How does an antibody hold a small helical surface that offers both acidic side chains and exposed hydrophobic ones? Carboxylates need polar partners to replace the water they lose, while nonpolar groups need a close fit. The target here is a carrier domain-containing protein from Brevibacillus, and the binder is an antibody Fv. All structures and binding outcomes below come from computation, not experiment.

Target sequence: MGTTNSADYGLVIKNDLAEIIKSHYGQEVDPASISNDLDIIKQYNLDSIVIMELLVTIEKRFDIQIEDDELSSELVRTIHTVVTYIQSKKR

Starting Fv: VH: EVQLVESGGGLVKPGGSLRLSCAASGFTLSENASNWVRQAPGKGLEWVGRIKLKFLGGPTDYAAPVKGRFTISRDDSKNTLYLQMNSLKSEDTAVYYCTTYVEIPDSRLRVPYWGQGTLVTVSS VL: QSVLTQPPSVSGAPGQRVTISCTGSSSNIGAGYKVYWYQQLPGTAPKLIIYGNDKRPSGVPDRFSASKSGPSASLAITGLQAEDEADYYCQSGTSGRYRRLVFGTGTKVTVL

Numbering runs sequentially along each chain. Binder residues are marked HC (heavy chain) or LC (light chain), and unmarked residues belong to the target. Each variant is compared with the baseline, the best design so far, which is initially the starting Fv.

What happens with HC A33V/LC K34G, in CDR-H1 and CDR-L1?

Result: The pair is expected to reduce affinity sharply. HC Val33 rests against Asp68 as alanine does. LC Gly34 keeps the backbone hydrogen bond to Glu67 but gives up lysine's salt bridges to Glu67, Asp69 and Glu70. Leaving this acidic cluster without its cation is the likelier cost, although valine may contribute.

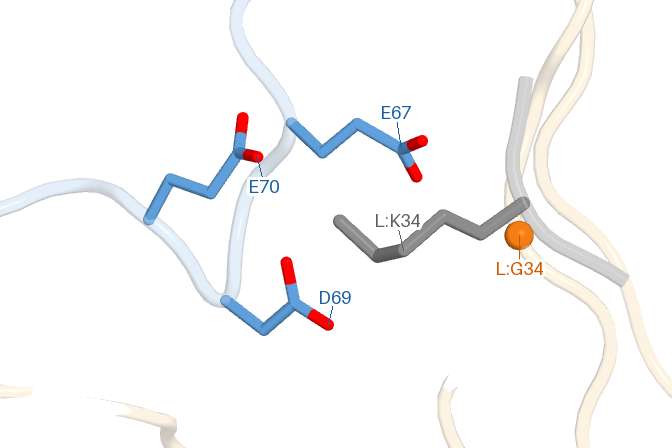
LC K34G beside Glu67, Asp69 and Glu70, with the old side chain gray, the new orange and target residues blue. In every panel, a dashed line is a polar contact in that particular model; the description keeps to bonds found in a majority of the models.

How does HC Y101L/R110I fare in CDR-H3?

Result: The predicted effect is strongly negative. HC Leu101 still lies against Asp68 and Asp69, and HC Ile110 against Asp69, but arginine's hydrogen bond to the Leu71 backbone disappears. Covering carboxylates with purely hydrocarbon side chains probably leaves them poorly solvated.

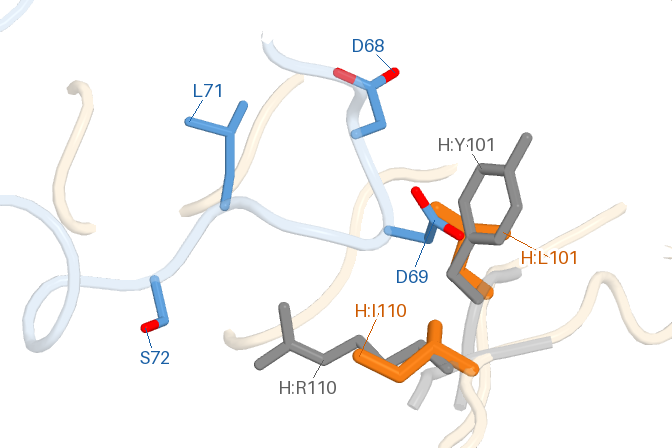
HC Y101L/R110I with Asp68, Asp69 and Leu71.

What about HC L53G/L56E, replacing two CDR-H2 leucines?

Result: This variant comes out far behind in the prediction. In the baseline, HC Leu53 touches Leu71 and HC Leu56 touches Met52. The variant cannot be placed reliably, so its contacts are unknown. Removing one nonpolar side chain and charging another plausibly spoils the hydrophobic fit.

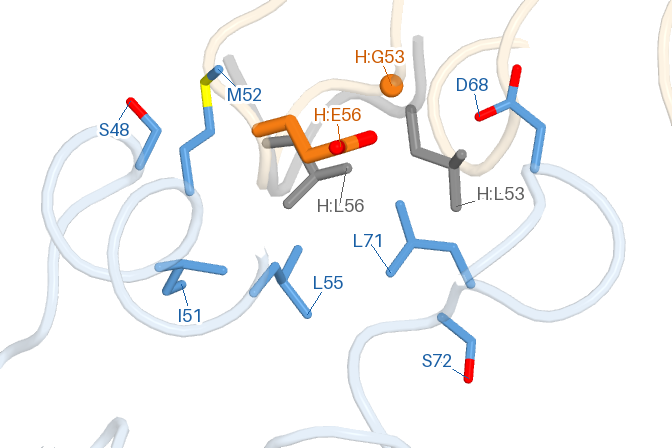
HC L53G/L56E near Met52, Leu55 and Leu71.

What does LC G32Y do in CDR-L1?

Result: Predicted binding is greatly reduced. LC Gly32 only grazes Gln65 and Glu67, and the tyrosine variant yields no trustworthy arrangement. The ring may lack room, or the loop may need glycine's backbone freedom.

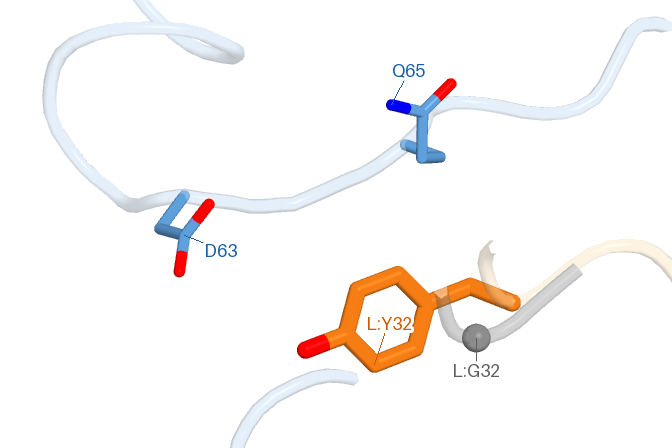
LC G32Y near Asp63 and Gln65.

How does HC K52Y/LC Y98R, in CDR-H2 and CDR-L3, compare?

Result: It is expected to enhance affinity and becomes the baseline. HC Lys52 forms a salt bridge with Asp68, whereas HC Tyr52 hydrogen-bonds to it and leans on both Asp68 and Leu71. HC Leu56 also reaches Leu71. Tyrosine seems suited to this boundary between polar and nonpolar surface. LC position 98 has no consistent contact either way, but arginine could help through its charge, so the credit cannot be divided.

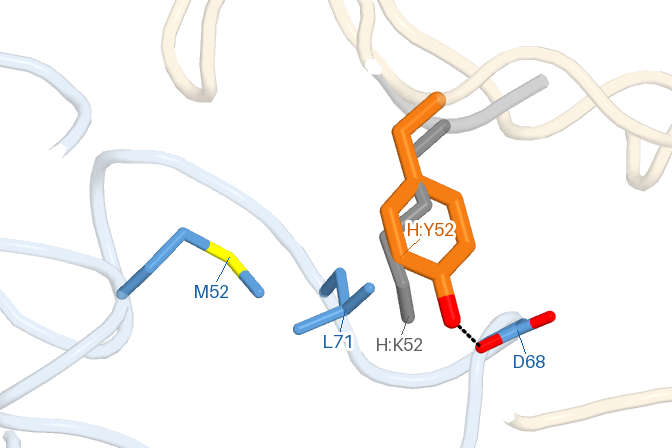
HC K52Y with Met52, Asp68 and Leu71.

What follows from HC Y52R?

Result: This substitution is predicted to be very harmful. HC Arg52 makes a salt bridge with Asp68, touches Gln65 and hydrogen-bonds to the Ile66 backbone. However, neither it nor HC Leu56 now covers Leu71, and LC Arg99 loses its salt bridge with Glu59. Extra charge pairing at Asp68 apparently cannot repay these losses.

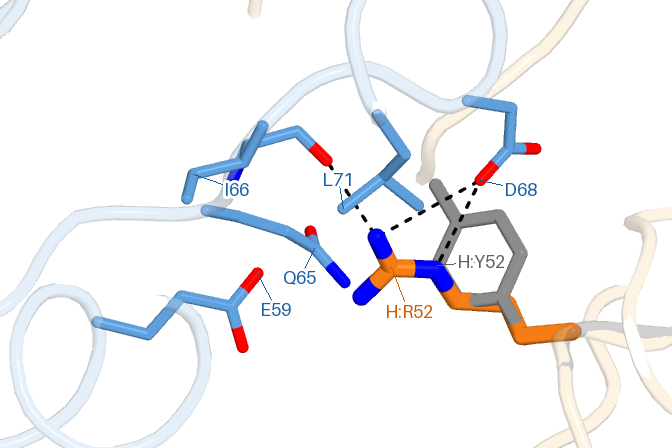
HC Y52R with Gln65, Ile66, Asp68 and Leu71, the old binder superimposed on the new pose.

What if two tyrosines become histidines, in HC Y101H/LC Y33H?

Result: A large drop in affinity is predicted. LC His33 keeps tyrosine's contacts with Gln65 and Glu67 and adds a hydrogen bond to Glu67. HC His101 retains Asp69 but loses Asp68. Meanwhile, HC Tyr52 and HC Leu56 leave Leu71, and LC Lys34 loses its backbone hydrogen bond. The new polar contacts seem not to offset this loosening.

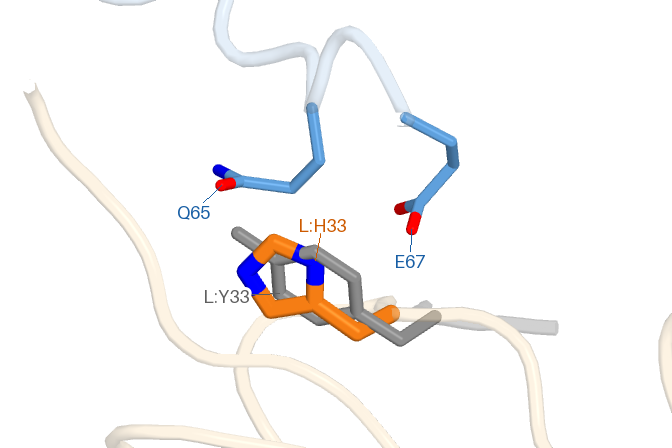
LC Y33H with Gln65 and Glu67.

How does the combination HC Y52R/L53F perform?

Result: It falls well behind in the prediction. HC Phe53 keeps leucine's contact with Leu71 and adds Asp68, while HC Arg52 trades tyrosine's packing for a salt bridge with Asp68. HC Leu56 again loses Leu71. Since arginine alone already fares badly, this says little about phenylalanine.

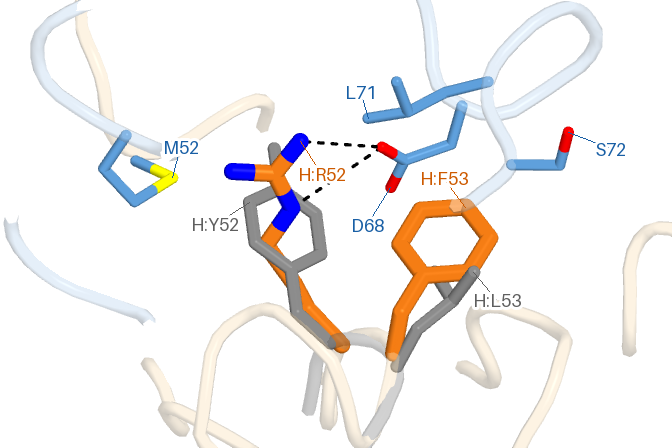
HC Y52R/L53F with Met52, Asp68 and Leu71.

What is the effect of HC L53V alone?

Result: Predicted binding is reduced. HC Val53 no longer holds leucine's contact with Leu71, although neighbouring residues gain nonpolar contacts. Shorter reach may matter, or valine's branching near the backbone may suit this loop poorly.

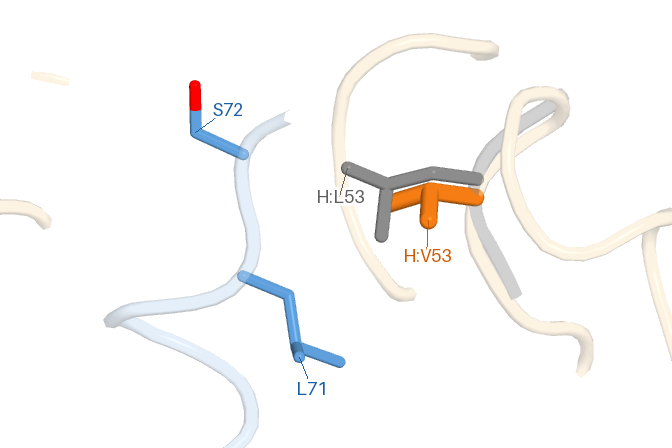
HC L53V near Leu71 and Ser72.

What does adding a hydroxyl through HC F55Y do in CDR-H2?

Result: It is expected to reduce affinity substantially. HC Tyr55 keeps phenylalanine's contacts with Ile51, Ser72 and Ser73 and adds a hydrogen bond to the Ser72 backbone. These contacts do not explain the loss. Possibly, burying the hydroxyl costs more than its bond returns.

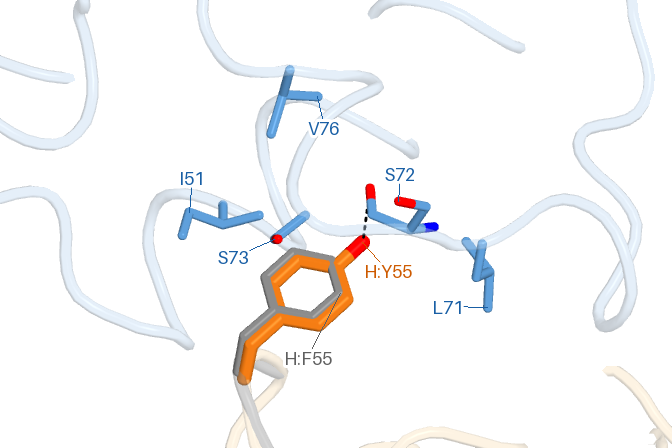
HC F55Y with Ile51, Ser72 and Ser73.

Where does HC Y52F/L56V land?

Result: The predicted effect is negative. HC Phe52 touches Met52 and Asp68 but lacks tyrosine's hydrogen bond and its Leu71 contact. HC Val56 keeps only Met52, where leucine also reaches Ile51 and Leu71. Either the missing hydroxyl or the shorter side chain could be responsible.

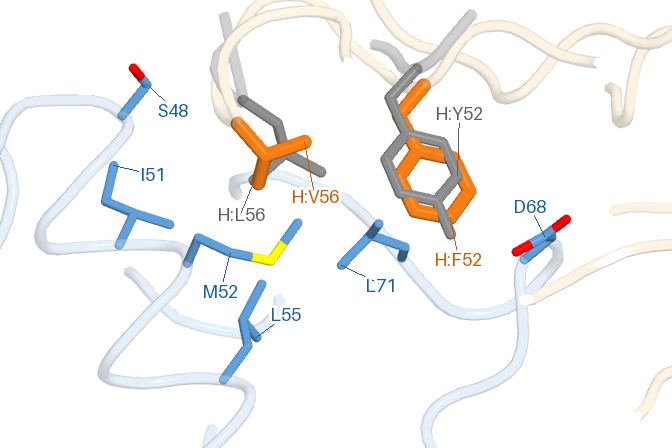
HC Y52F/L56V with Ile51, Met52, Asp68 and Leu71.

How does HC A33T/LC Y33L change the picture?

Result: The pair comes out ahead in the prediction and is the new baseline. HC Thr33, like alanine, sits against Asp68. LC Leu33 lies along Gln65 and Glu67, without tyrosine's hydrogen bond to Gln65. HC Leu56 gains Leu55, and LC Arg99 gains Gln65. The fit may be closer overall, but neither substitution is tested alone.

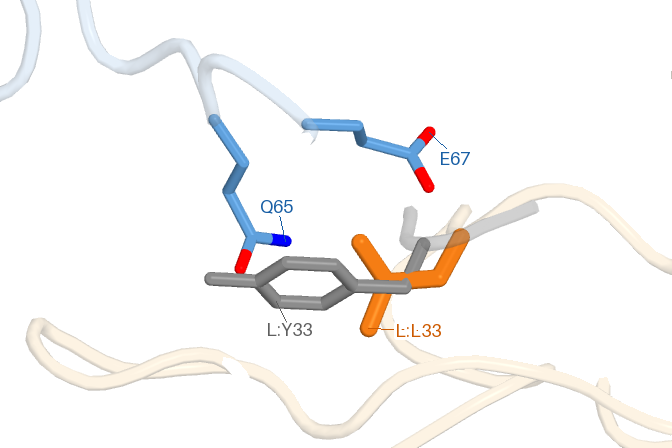
LC Y33L with Gln65 and Glu67.

What happens with HC R110K/LC L33Y?

Result: These substitutions are predicted to be harmful. HC Lys110 preserves arginine's contact with Asp69 and its hydrogen bond to the Leu71 backbone, and LC Tyr33 touches the same residues as leucine. LC Arg99 swaps packing against Gln65 for a hydrogen bond to the Ile66 backbone. Such similar contacts leave the cause unclear.

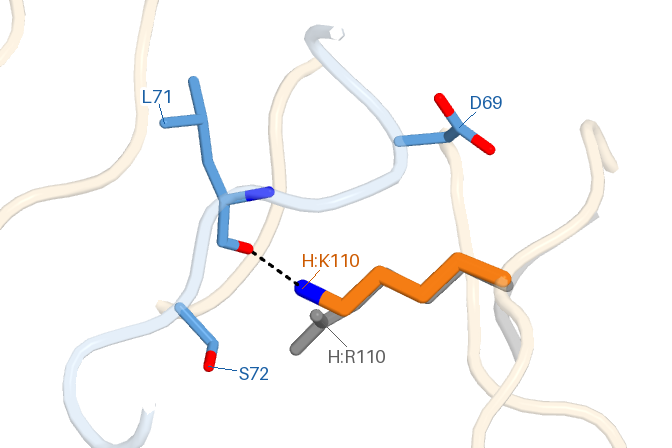
HC R110K with Asp69, Leu71 and Ser72.

What does HC G57L do in CDR-H2?

Result: Predicted binding is markedly reduced. HC Leu57 presses against Ser48, which glycine scarcely meets, but HC Leu56 loses Leu55. The added bulk may shift the loop away from more valuable hydrophobic contact.

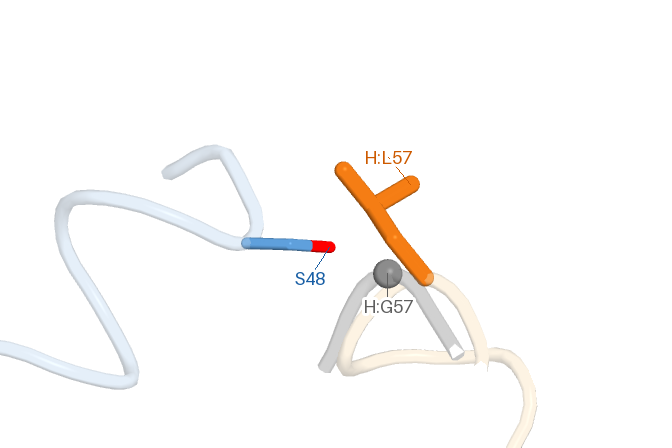
HC G57L beside Ser48.

And how does HC L53P fare?

Result: Proline is predicted to be helpful and is carried forward. HC Pro53 only brushes Leu71, yet HC Phe55 now covers that residue, HC Thr33 hydrogen-bonds to the Asp68 backbone, and LC Arg99 bonds to the Ile66 backbone. Valine also surrenders the Leu71 contact but fares worse, suggesting that proline helps by setting the loop's shape.

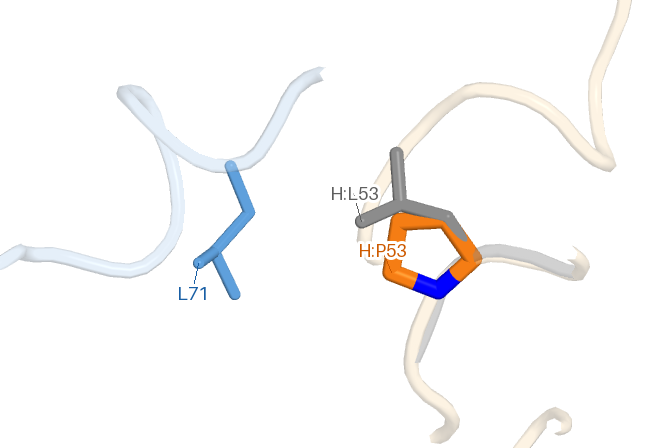
HC L53P beside Leu71.

The best design overall carries HC A33T/K52Y/L53P and LC Y33L/Y98R. Its interface is modelled with confidence, and its predicted binding is much better than that of the starting Fv.

Final Fv: VH: EVQLVESGGGLVKPGGSLRLSCAASGFTLSENTSNWVRQAPGKGLEWVGRIYPKFLGGPTDYAAPVKGRFTISRDDSKNTLYLQMNSLKSEDTAVYYCTTYVEIPDSRLRVPYWGQGTLVTVSS VL: QSVLTQPPSVSGAPGQRVTISCTGSSSNIGAGLKVYWYQQLPGTAPKLIIYGNDKRPSGVPDRFSASKSGPSASLAITGLQAEDEADYYCQSGTSGRRRRLVFGTGTKVTVL

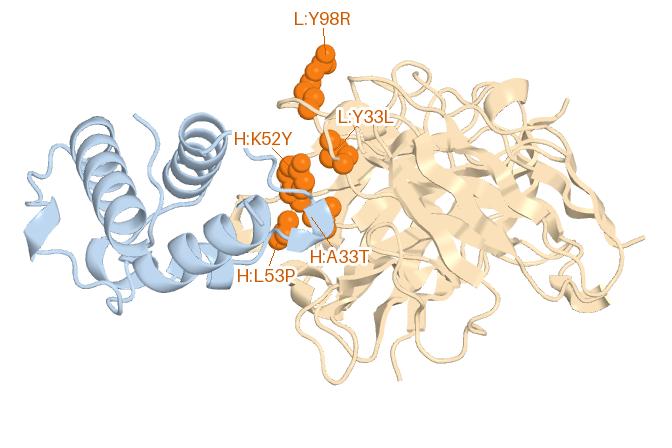
The final complex, with the target pale blue, the binder pale orange and side chains that differ from the start as orange spheres.

On the hydrophobic patch of Ile51, Met52, Leu55 and Leu71, the predictions favor nonpolar cover from HC Phe55 and HC Leu56, supported by HC Pro53. Where that patch meets Asp68, they favor HC Tyr52, which offers both a ring and a hydrogen bond, with HC Thr33 nearby.

Along the acidic stretch, they favor keeping cations and polar aromatics: LC Lys34 pairs with Asp69 and Glu70, while HC Tyr101 and HC Arg110 lie against Asp69. LC Leu33 covers Gln65 and Glu67, and LC Arg99 engages Glu59, Gln65 and Ile66. Several of these preferences rest on paired substitutions and are therefore less certain.

The predictions argue against arginine at HC 52, valine at HC 53, a hydroxyl on the HC 55 ring, bulk in place of HC Gly57 or LC Gly32, and stripping polar partners from the carboxylates. An added hydrogen bond or salt bridge is no guarantee of better predicted binding, particularly when hydrophobic packing is lost with it.